# Nanobody mutations against a Brassiceae water stress protein

The target was the water stress and hypersensitive response domain-containing protein from Brassiceae.

Target sequence: MAETEQKEVEETGSLISGLLDKAKGFFAEKLANIPTPEATVDDVDFKGVTRQGVDYHAKVSVKNPYPQHIPICQISYILKSDTRMIASGTIPDPGSLIANGSTVLDVPVKVPYSIAVSLMKDMCLDWDIDYQLDIGLTIDIPIVGDITIPVSTQGEMKLPSLRDFF

Starting nanobody (VHH), numbered sequentially rather than by an antibody scheme: QVKLEESGGGLVQAGGSLRLSCAASGSVSRILFMGWFRQAPGKEREFVADILTTNDKTYYADSVKGRFTIYRDNYKNTVYLQMNSLKPEDTAVYYCNAFIPLEVRDYWGQGTQVTVSS

Backbone model:
Amino acid sequence: MAETEQKEVEETGSLISGLLDKAKGFFAEKLANIPTPEATVDDVDFKGVTRQGVDYHAKVSVKNPYPQHIPICQISYILKSDTRMIASGTIPDPGSLIANGSTVLDVPVKVPYSIAVSLMKDMCLDWDIDYQLDIGLTIDIPIVGDITIPVSTQGEMKLPSLRDFF
Amino acid sequence: QVKLEESGGGLVQAGGSLRLSCAASGSVSRILFMGWFRQAPGKEREFVADILTTNDKTYYADSVKGRFTIYRDNYKNTVYLQMNSLKPEDTAVYYCNAFIPLEVRDYWGQGTQVTVSS
């Protein structure tokens, strides 16, 4: 059970890592010549729990320099603690970027219980973890087509205490 | 270990009501979700309703919203499913479920038959 979910996170995360590596190379080489939306991760907060896991919520602000709404094809993410991928996923069709403006995107990030419990067993009492969150924002830019904007953040987050849920 | 004992199933006419009960024993303080699933003949087991034990937040399948209500008793060891406005398509074996996150494990009852006649 725990090994299966970890393996699934790693398999999905490996695909997303490949997308982000390609995007970073493309971004460095080609995007310097076109106006590119700027993205930042404003916040990463605990949202709650479901049967599938512990939910976090990343707010990403994106400035669209174009006079047109830009469709978002997907949002991809990888969450790591140390070197371990602890969450990964893709959010299809999350909406669009407002023309000539800023859009705040809500990126749901889910940590499976088997992984959350495994992290808890490695910690004493408090579940503060150092994390790295890598996000790929795939958008359809006029004339250029689909591109992926990589954005990353680091910080500390709390895994909820299991005591709080019992 | 958790044991789940269901009761309250039976035969009822369409439009009628039934209340299912599920009593949990054993490591009950470790249960994060209790809920109900159902399985009609020839179909896969499907989710019906769920309750989060820490704050009683509830979740429902679309097919039962507004007709079914899940709730717990004052001692929080028994979960109920109030089923109103029953339809023939609600006919199924209903299974109580409990999820314990530290074990990453679901526990299941033996099931109770609900039959809704036209």
């Amino acid at each position: 059970m725990a090994e299966t979910e970890q393996k699934e996170v790693e398999e999905t995360g490996s695909l997303i890592s490949g997308l982000l590596d390609k995007a970073k190379g493309f971004f460095a080489e080609k995007l310097a010549n076109i106006p590119t939306p700027e993205a930042t991760v404003d916040d990463v907060d605990f949202k709650g729990v479901t049967r599938q896991g512990v939910d976090y919520h990343a707010k990403v602000s994106v400035k669209n320099p174009y006079p047109q709404h830009i469709p978002i094809c997907q949002i991809s993410y990888i969450l790591k603690s140390d070197t371990r991928m602890i969450a990964s996923g893709t959010i299809p069709d999350p909406g669009s970027l407002i023309a000539n403006g800023s859009t705040v995107l809500d990126v749901p990030v889910k940590v499976p219980y088997s992984i959350a419990v495994s992290l808890m067993k490695d910690m004493c009492l408090d579940w503060d973890i150092d994390y790295q969150l890598d996000i790929g924002l795939t958008i359809d830019i006029p004339i250029v087509g689909d591109i992926t904007i990589p954005v990353s953040t680091q910080g500390e987050m709390k895994l909820p205490s299991l005591r709080d849920f019992f | 270990q958790v044991k789940l004992e269901e009761s309250g199933g039976g035969l009822v006419q369409a439009g009628g009501s039934l209340r299912l009960s599920c009593a949990a024993s054993g490591s009950v303080s470790r249960i994060l979700f209790m809920g109900w699933f159902r399985q009609a003949p020839g179909k896969e087991r499907e989710f019906v309703a769920d309750i989060l034990t820490t704050n009683d937040k509830t979740y429902y399948a679309d097919s039962v919203k507004g007709r079914f209500t899940i709730y717990r008793d004052n001692y929080k060891n028994t979960v109920y499913l109030q089923m109103n406005s029953l339809k023939p398509e609600d006919t199924a074996v209903y299974y109580c479920n409990a999820f314990i996150p530290l074990e990453v494990r679901d526990y299941w009852g033996q099931g109770t038959q609900v039959t809704v006649s036209s």

All structures and outcomes described here were predicted by a model, not measured in experiments.

## Design 1: p.Arg30Asn and p.Tyr59Leu

Binder Arg30 in CDR1 only grazed target Phe166, and Tyr59 in CDR2 only grazed target Val49. The predicted effect was neutral, so the starting nanobody remained the working design. Neither replacement made a steady contact, suggesting that these positions contributed little at this stage.

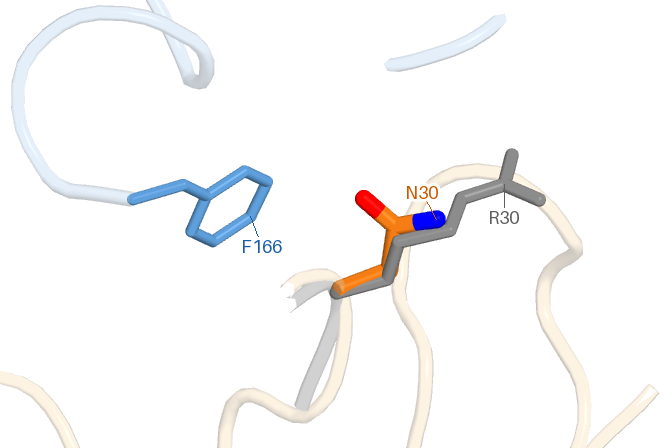
p.Arg30Asn near target Phe166, with the old side chain gray, the new one orange and target residues blue. Only one of the repeated predictions is pictured each time, with dashes for its possible hydrogen bonds; the text counts only contacts that most of the models share.

## Design 2: p.Phe33Val and p.Val104Gln

Binder Phe33 in CDR1 lay against target Thr50 and Arg51, while Val104 in CDR3 touched target Ser114. The predicted effect was strongly negative, and both mutations were dropped. The nanobody could no longer be placed reliably, perhaps because valine was too small to fill in for the ring.

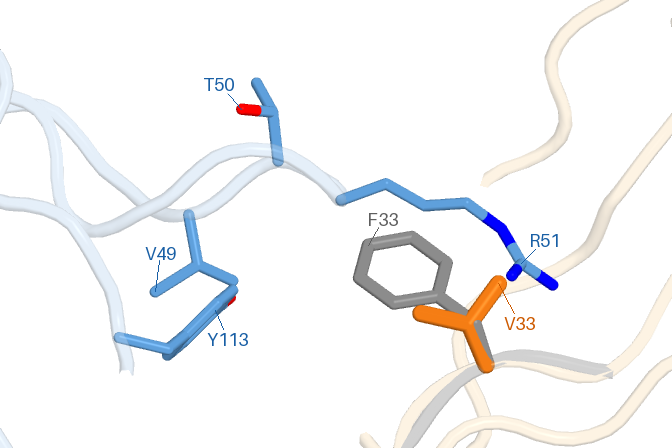
p.Phe33Val overlaid on the earlier pose, with target Val49, Thr50, Arg51 and Tyr113.

## Design 3: p.Leu32Pro and p.Val104Ile

Binder Leu32 in CDR1 contacted target Tyr113 and Phe165, and Val104 met target Ser114. With a neutral predicted effect, the pair was not adopted. Pro32 kept only Phe165, and Ile104 still reached Ser114. Binder Tyr59 and Phe99 gained contacts with target Thr50 and Arg51, respectively, possibly offsetting the loss.

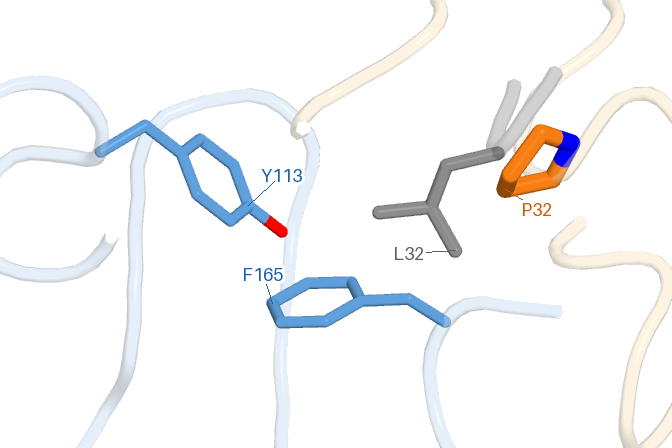
p.Leu32Pro beside target Tyr113 and Phe165.

## Design 4: p.Arg30Gly, p.Phe33Glu and p.Phe99Glu

Binder Arg30 brushed target Phe166, Phe33 covered target Thr50 and Arg51, and Phe99 in CDR3 rested on target Tyr113. The set was rejected for a strongly negative predicted effect. No dependable pose emerged. Even near a positive arginine, carboxylates were probably poor substitutes for aromatic packing.

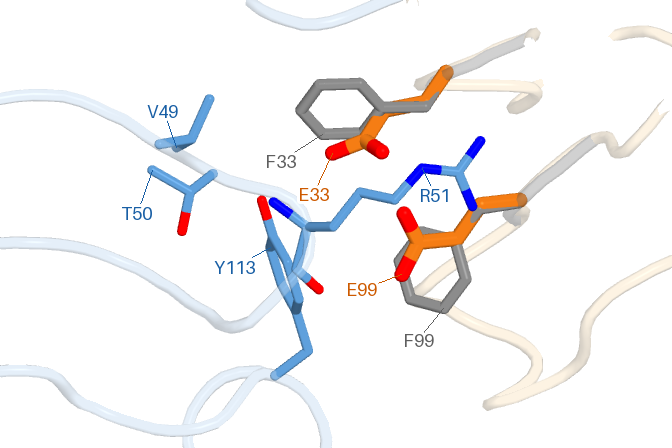
p.Phe33Glu and p.Phe99Glu overlaid on the earlier pose, with target Thr50, Arg51 and Tyr113.

## Design 5: p.Leu52Pro and p.Leu102Ile

Binder Leu52 in CDR2 touched Val49 on a target strand, and Leu102 in CDR3 touched target Phe166. The predicted effect was sharply negative, so both leucines stayed. The new contacts could not be established. Proline may have distorted CDR2, though isoleucine's branching near the backbone could also have mattered.

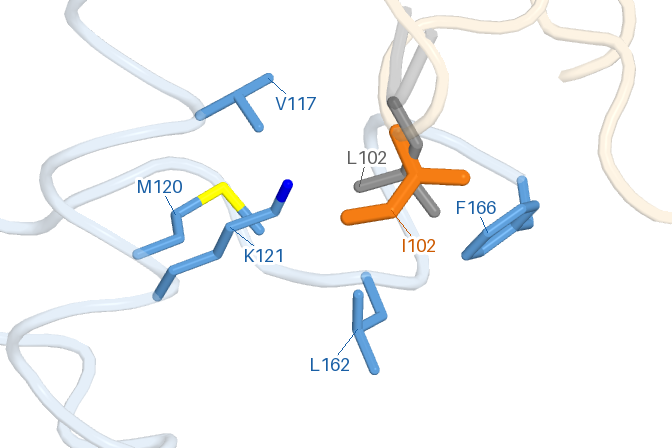
p.Leu102Ile with target Val117, Met120, Lys121, Leu162 and Phe166.

## Design 6: p.Gly35Ala, p.Phe99Ile and p.Pro101Glu

Binder Gly35 in CDR1 scarcely reached target Arg51. In CDR3, Phe99 and Pro101 both met target Tyr113, and Pro101 also met target Phe166. A large negative predicted effect ruled this design out. Its placement was uncertain, plausibly because it removed a ring and brought a charge to a largely hydrophobic surface.

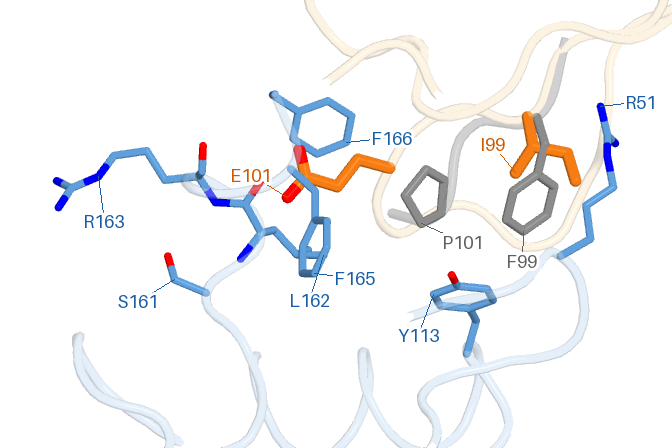
p.Pro101Glu and p.Phe99Ile overlaid on the earlier pose, with target Tyr113, Phe165 and Phe166.

## Design 7: p.Ser29Phe, p.Asp50Asn and p.Leu102Ile

Binder Ser29 in CDR1 had no stable contact, Asp50 in CDR2 formed a salt bridge with target Arg51, and Leu102 met target Phe166. The predicted effect was strongly negative, and nothing was kept. The model settled on no pose. Losing the charge at position 50 was a plausible cause, although p.Leu102Ile, shared with design 5, could not be excluded.

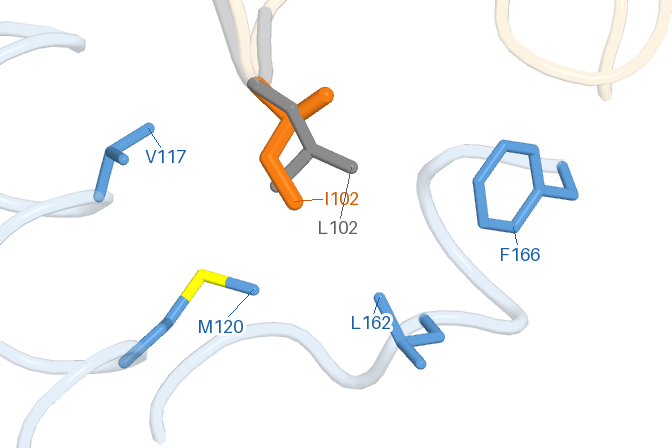
p.Leu102Ile with target Val117, Met120, Leu162 and Phe166.

## Design 8: p.Ile31Leu and p.Asp50Gly

Binder Ile31 in CDR1 lacked a steady partner, whereas Asp50 paired with target Arg51. Together the mutations had a heavily negative predicted effect and were discarded. No trustworthy complex resulted. Removing the carboxylate seemed a likelier cause than the conservative change at position 31.

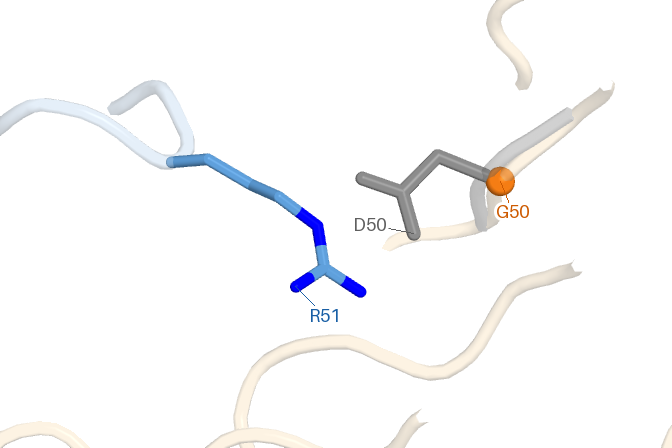
p.Asp50Gly overlaid on the earlier pose, with target Arg51.

## Design 9: p.Phe33Tyr, p.Asn97Glu and p.Phe99Lys

Binder Phe33 contacted target Thr50 and Arg51, Asn97 in CDR3 hydrogen-bonded to that arginine, and Phe99 met target Tyr113. The predicted effect was strongly negative, leaving the working design unchanged. The pose was unresolved. Lys99 may have traded useful packing for a positive charge near Arg51, but its role was not isolated.

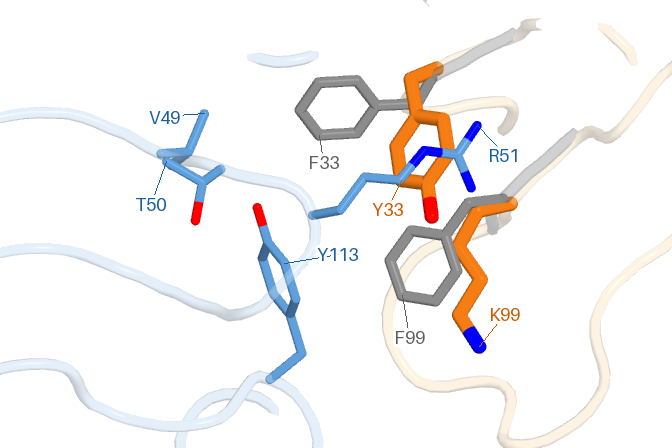
p.Phe33Tyr and p.Phe99Lys overlaid on the earlier pose, with target Thr50, Arg51 and Tyr113.

## Design 10: p.Pro101Phe and p.Leu102Arg

Binder Pro101 touched target Tyr113 and Phe166, and its neighbor Leu102 shared Phe166. The predicted effect was positive, and this became the working design.

Phe101 kept proline's partners and extended to target Val117, Met120 and Leu162 in the helices and Phe165 in the terminal loop. Arg102 still lay against Phe166, while binder Val104 gained target Tyr113 and Val117. A large ring probably filled this hydrophobic patch better than proline, although the two mutations were not tested separately.

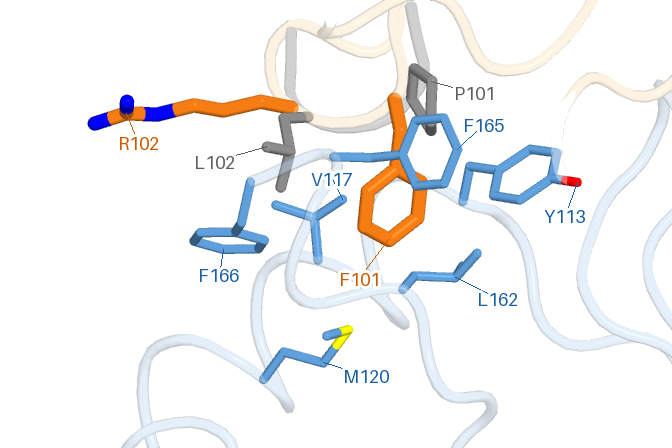
p.Pro101Phe and p.Leu102Arg with target Tyr113, Val117, Met120, Leu162, Phe165 and Phe166.

## Design 11: p.Phe33Thr and p.Leu52Ile

In the new working design, binder Phe33 spanned target Val49, Thr50 and Arg51, with Leu52 also on Val49. The pair had a large negative predicted effect and was set aside. No reliable interface remained, perhaps because two β-branched side chains covered this stretch poorly.

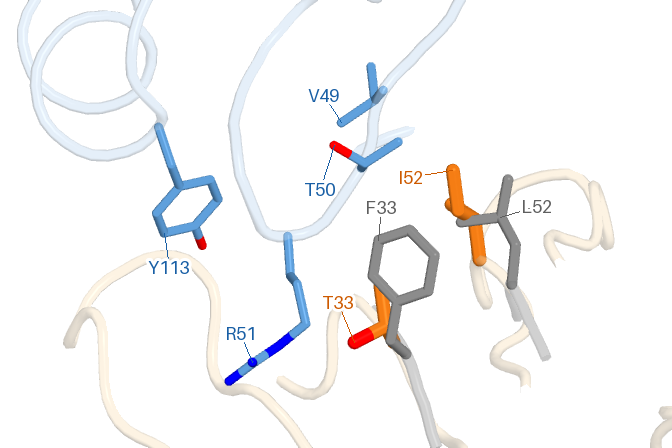
p.Phe33Thr and p.Leu52Ile with target Val49, Thr50, Arg51 and Tyr113.

## Design 12: p.Phe33Asp, p.Leu52Ile and p.Phe101Asp

Binder Phe33 and Leu52 covered the region around target Val49, while Phe101 occupied the hydrophobic patch. The predicted effect was severely negative, and none was retained. The model could not position the binder confidently. Aspartates would offer less packing surface than rings and be costly to bury, which probably contributed.

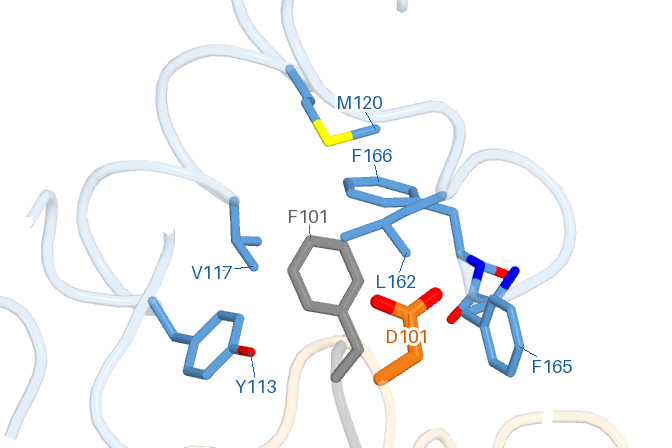
p.Phe101Asp overlaid on the earlier pose, with target Tyr113, Val117, Met120 and Phe166.

## Design 13: p.Asp50Ala and p.Asp106Phe

Binder Asp50 and CDR3 residue Asp106 each formed a salt bridge with target Arg51. Replacing both had a strongly negative predicted effect, so the aspartates stayed. The variant had no convincing pose, consistent with the arginine needing at least one acidic partner.

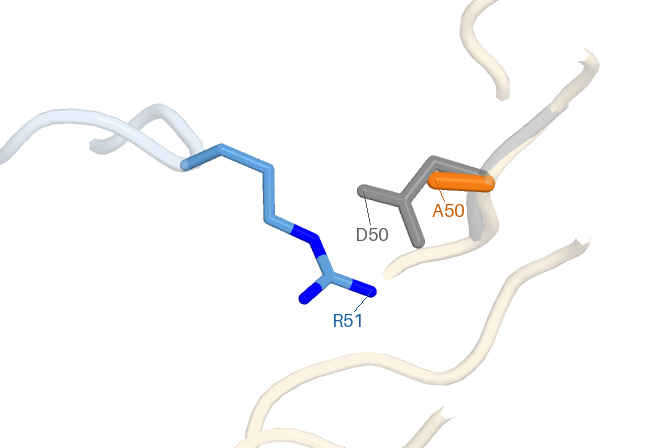
p.Asp50Ala overlaid on the earlier pose, with target Arg51.

## Design 14: p.Arg30Ile and p.Phe99Leu

Binder Arg30 now lay against target Phe165 and Phe166, and Phe99 still met target Tyr113. The predicted effect was sharply negative, and the pair was dropped. New contacts could not be assigned. Hydrophobicity alone may have been insufficient at position 99, though losing Arg30 could have cost more than in design 1.

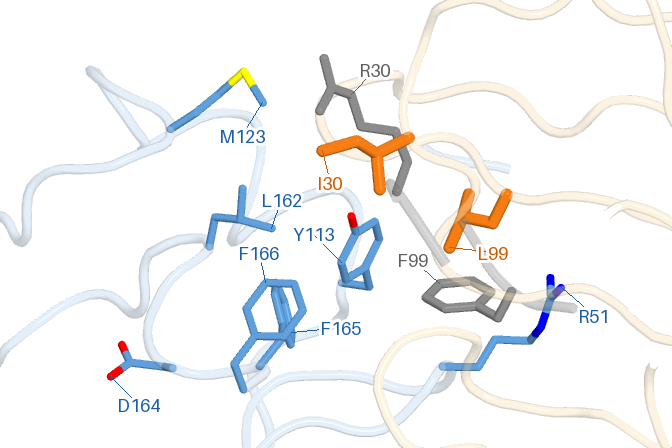
p.Arg30Ile and p.Phe99Leu with target Arg51, Tyr113, Phe165 and Phe166.

## Design 15: p.Arg30Tyr and p.Leu32Asn

Binder Arg30 touched target Phe165 and Phe166, while Leu32 bridged target Tyr113 and Phe165. A strongly negative predicted effect excluded both mutations. The binding arrangement was unclear. Since nonpolar proline had been tolerated at position 32, asparagine's polarity may have been at fault, as may the ring at position 30.

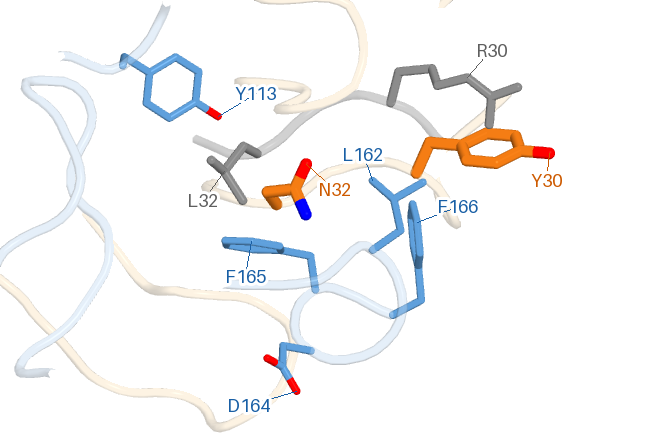
p.Leu32Asn and p.Arg30Tyr with target Tyr113, Leu162, Phe165 and Phe166.

## Design 16: p.Phe99Leu and p.Asp106Trp

Binder Phe99 rested on target Tyr113, and Asp106 paired with target Arg51. The predicted effect was negative by a wide margin, and the working design stood. No credible pose was found, possibly reflecting the combined loss of ring packing and a salt bridge.

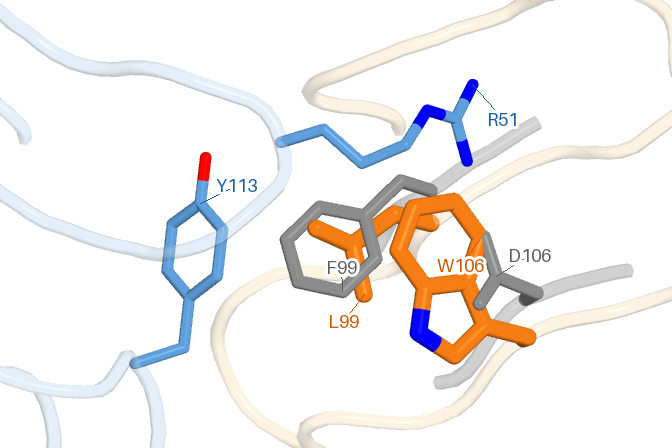
p.Phe99Leu and p.Asp106Trp with target Arg51 and Tyr113.

## Design 17: p.Asp50Glu and p.Leu52Phe

Binder Asp50 was salt-bridged to target Arg51, and Leu52 contacted target Val49. These mutations had a positive predicted effect, and both entered the working design.

Glu50 preserved the salt bridge, unlike the uncharged replacements could have, and Phe52 covered target Thr50 as well as Val49. Binder framework residue Phe37 gained contact with Arg51, while binder Phe33 lost Thr50. Keeping the charge while broadening CDR2 packing probably helped, but neither mutation could be credited alone.

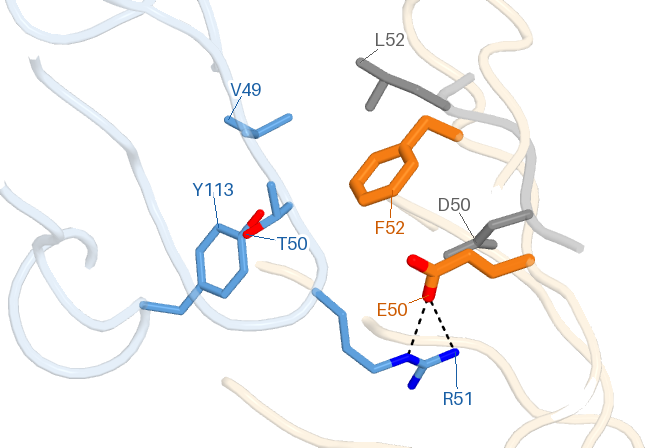
p.Leu52Phe and p.Asp50Glu with target Val49, Thr50, Arg51 and Tyr113.

## Design 18: p.Ser29Met, p.Ile31Ser and p.Thr53Phe

Binder Ser29, Ile31 and CDR2 residue Thr53 each skimmed target Phe165, and Ser29 also brushed target Asp164. The predicted effect was positive, and all three mutations were carried forward.

Phe53 packed against Phe165, Ser31 remained marginal, and Met29 had no steady contact. Binder Phe101 gained target Ala116. Binder Arg30 lost a hydrogen bond to the backbone of target Phe166, and Glu50 lost its packing against target Arg51 but kept the salt bridge. The new contact between aromatic rings was a plausible, though not isolated, source of the gain.

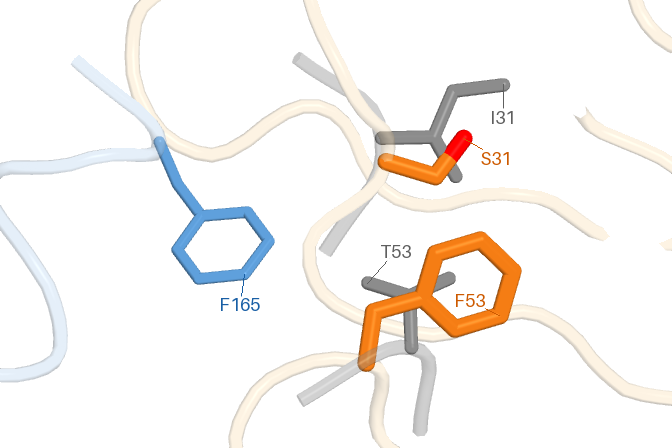
p.Thr53Phe and p.Ile31Ser beside target Phe165.

## The resulting nanobody

Design 18 was the best overall, combining p.Ser29Met, p.Ile31Ser, p.Asp50Glu, p.Leu52Phe, p.Thr53Phe, p.Pro101Phe and p.Leu102Arg. Relative to the start, the predicted effect was strongly positive, although confidence in the modelled interface was only moderate.

Final sequence: QVKLEESGGGLVQAGGSLRLSCAASGSVMRSLFMGWFRQAPGKEREFVAEIFFTNDKTYYADSVKGRFTIYRDNYKNTVYLQMNSLKPEDTAVYYCNAFIFREVRDYWGQGTQVTVSS

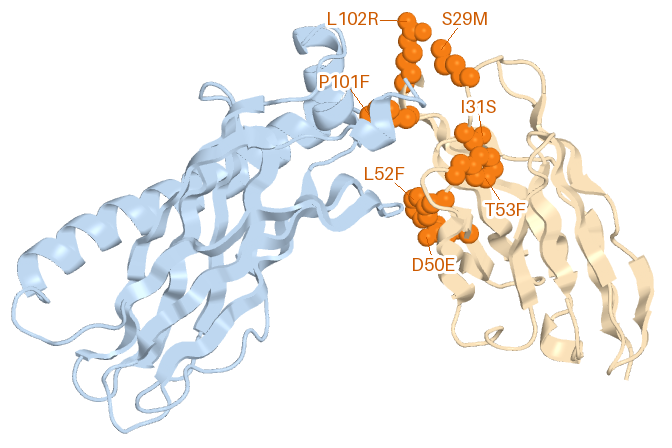
The final complex, with the target pale blue, the binder pale orange and side chains differing from the start as orange spheres.

## What the predictions favored

Around target Arg51, the predictions favored acidic side chains at binder positions 50 and 106, supported by a hydrogen bond from Asn97 and packing from Phe33 and Phe37. Elsewhere they favored aromatic binder residues: Phe52 on target Val49 and Thr50, Phe53 on target Phe165, Phe99 on target Tyr113, and Phe101 across the hydrophobic patch formed by the helices and terminal loop. Nonpolar Leu32 and Val104 of the binder added to that packing, while position 102 accommodated arginine.

The predictions argued against removing the acids, replacing binder Phe33 or Phe99, or placing a carboxylate at position 101. Every design with such a change fared far worse, although each carried several mutations, so these preferences were inferred from combinations.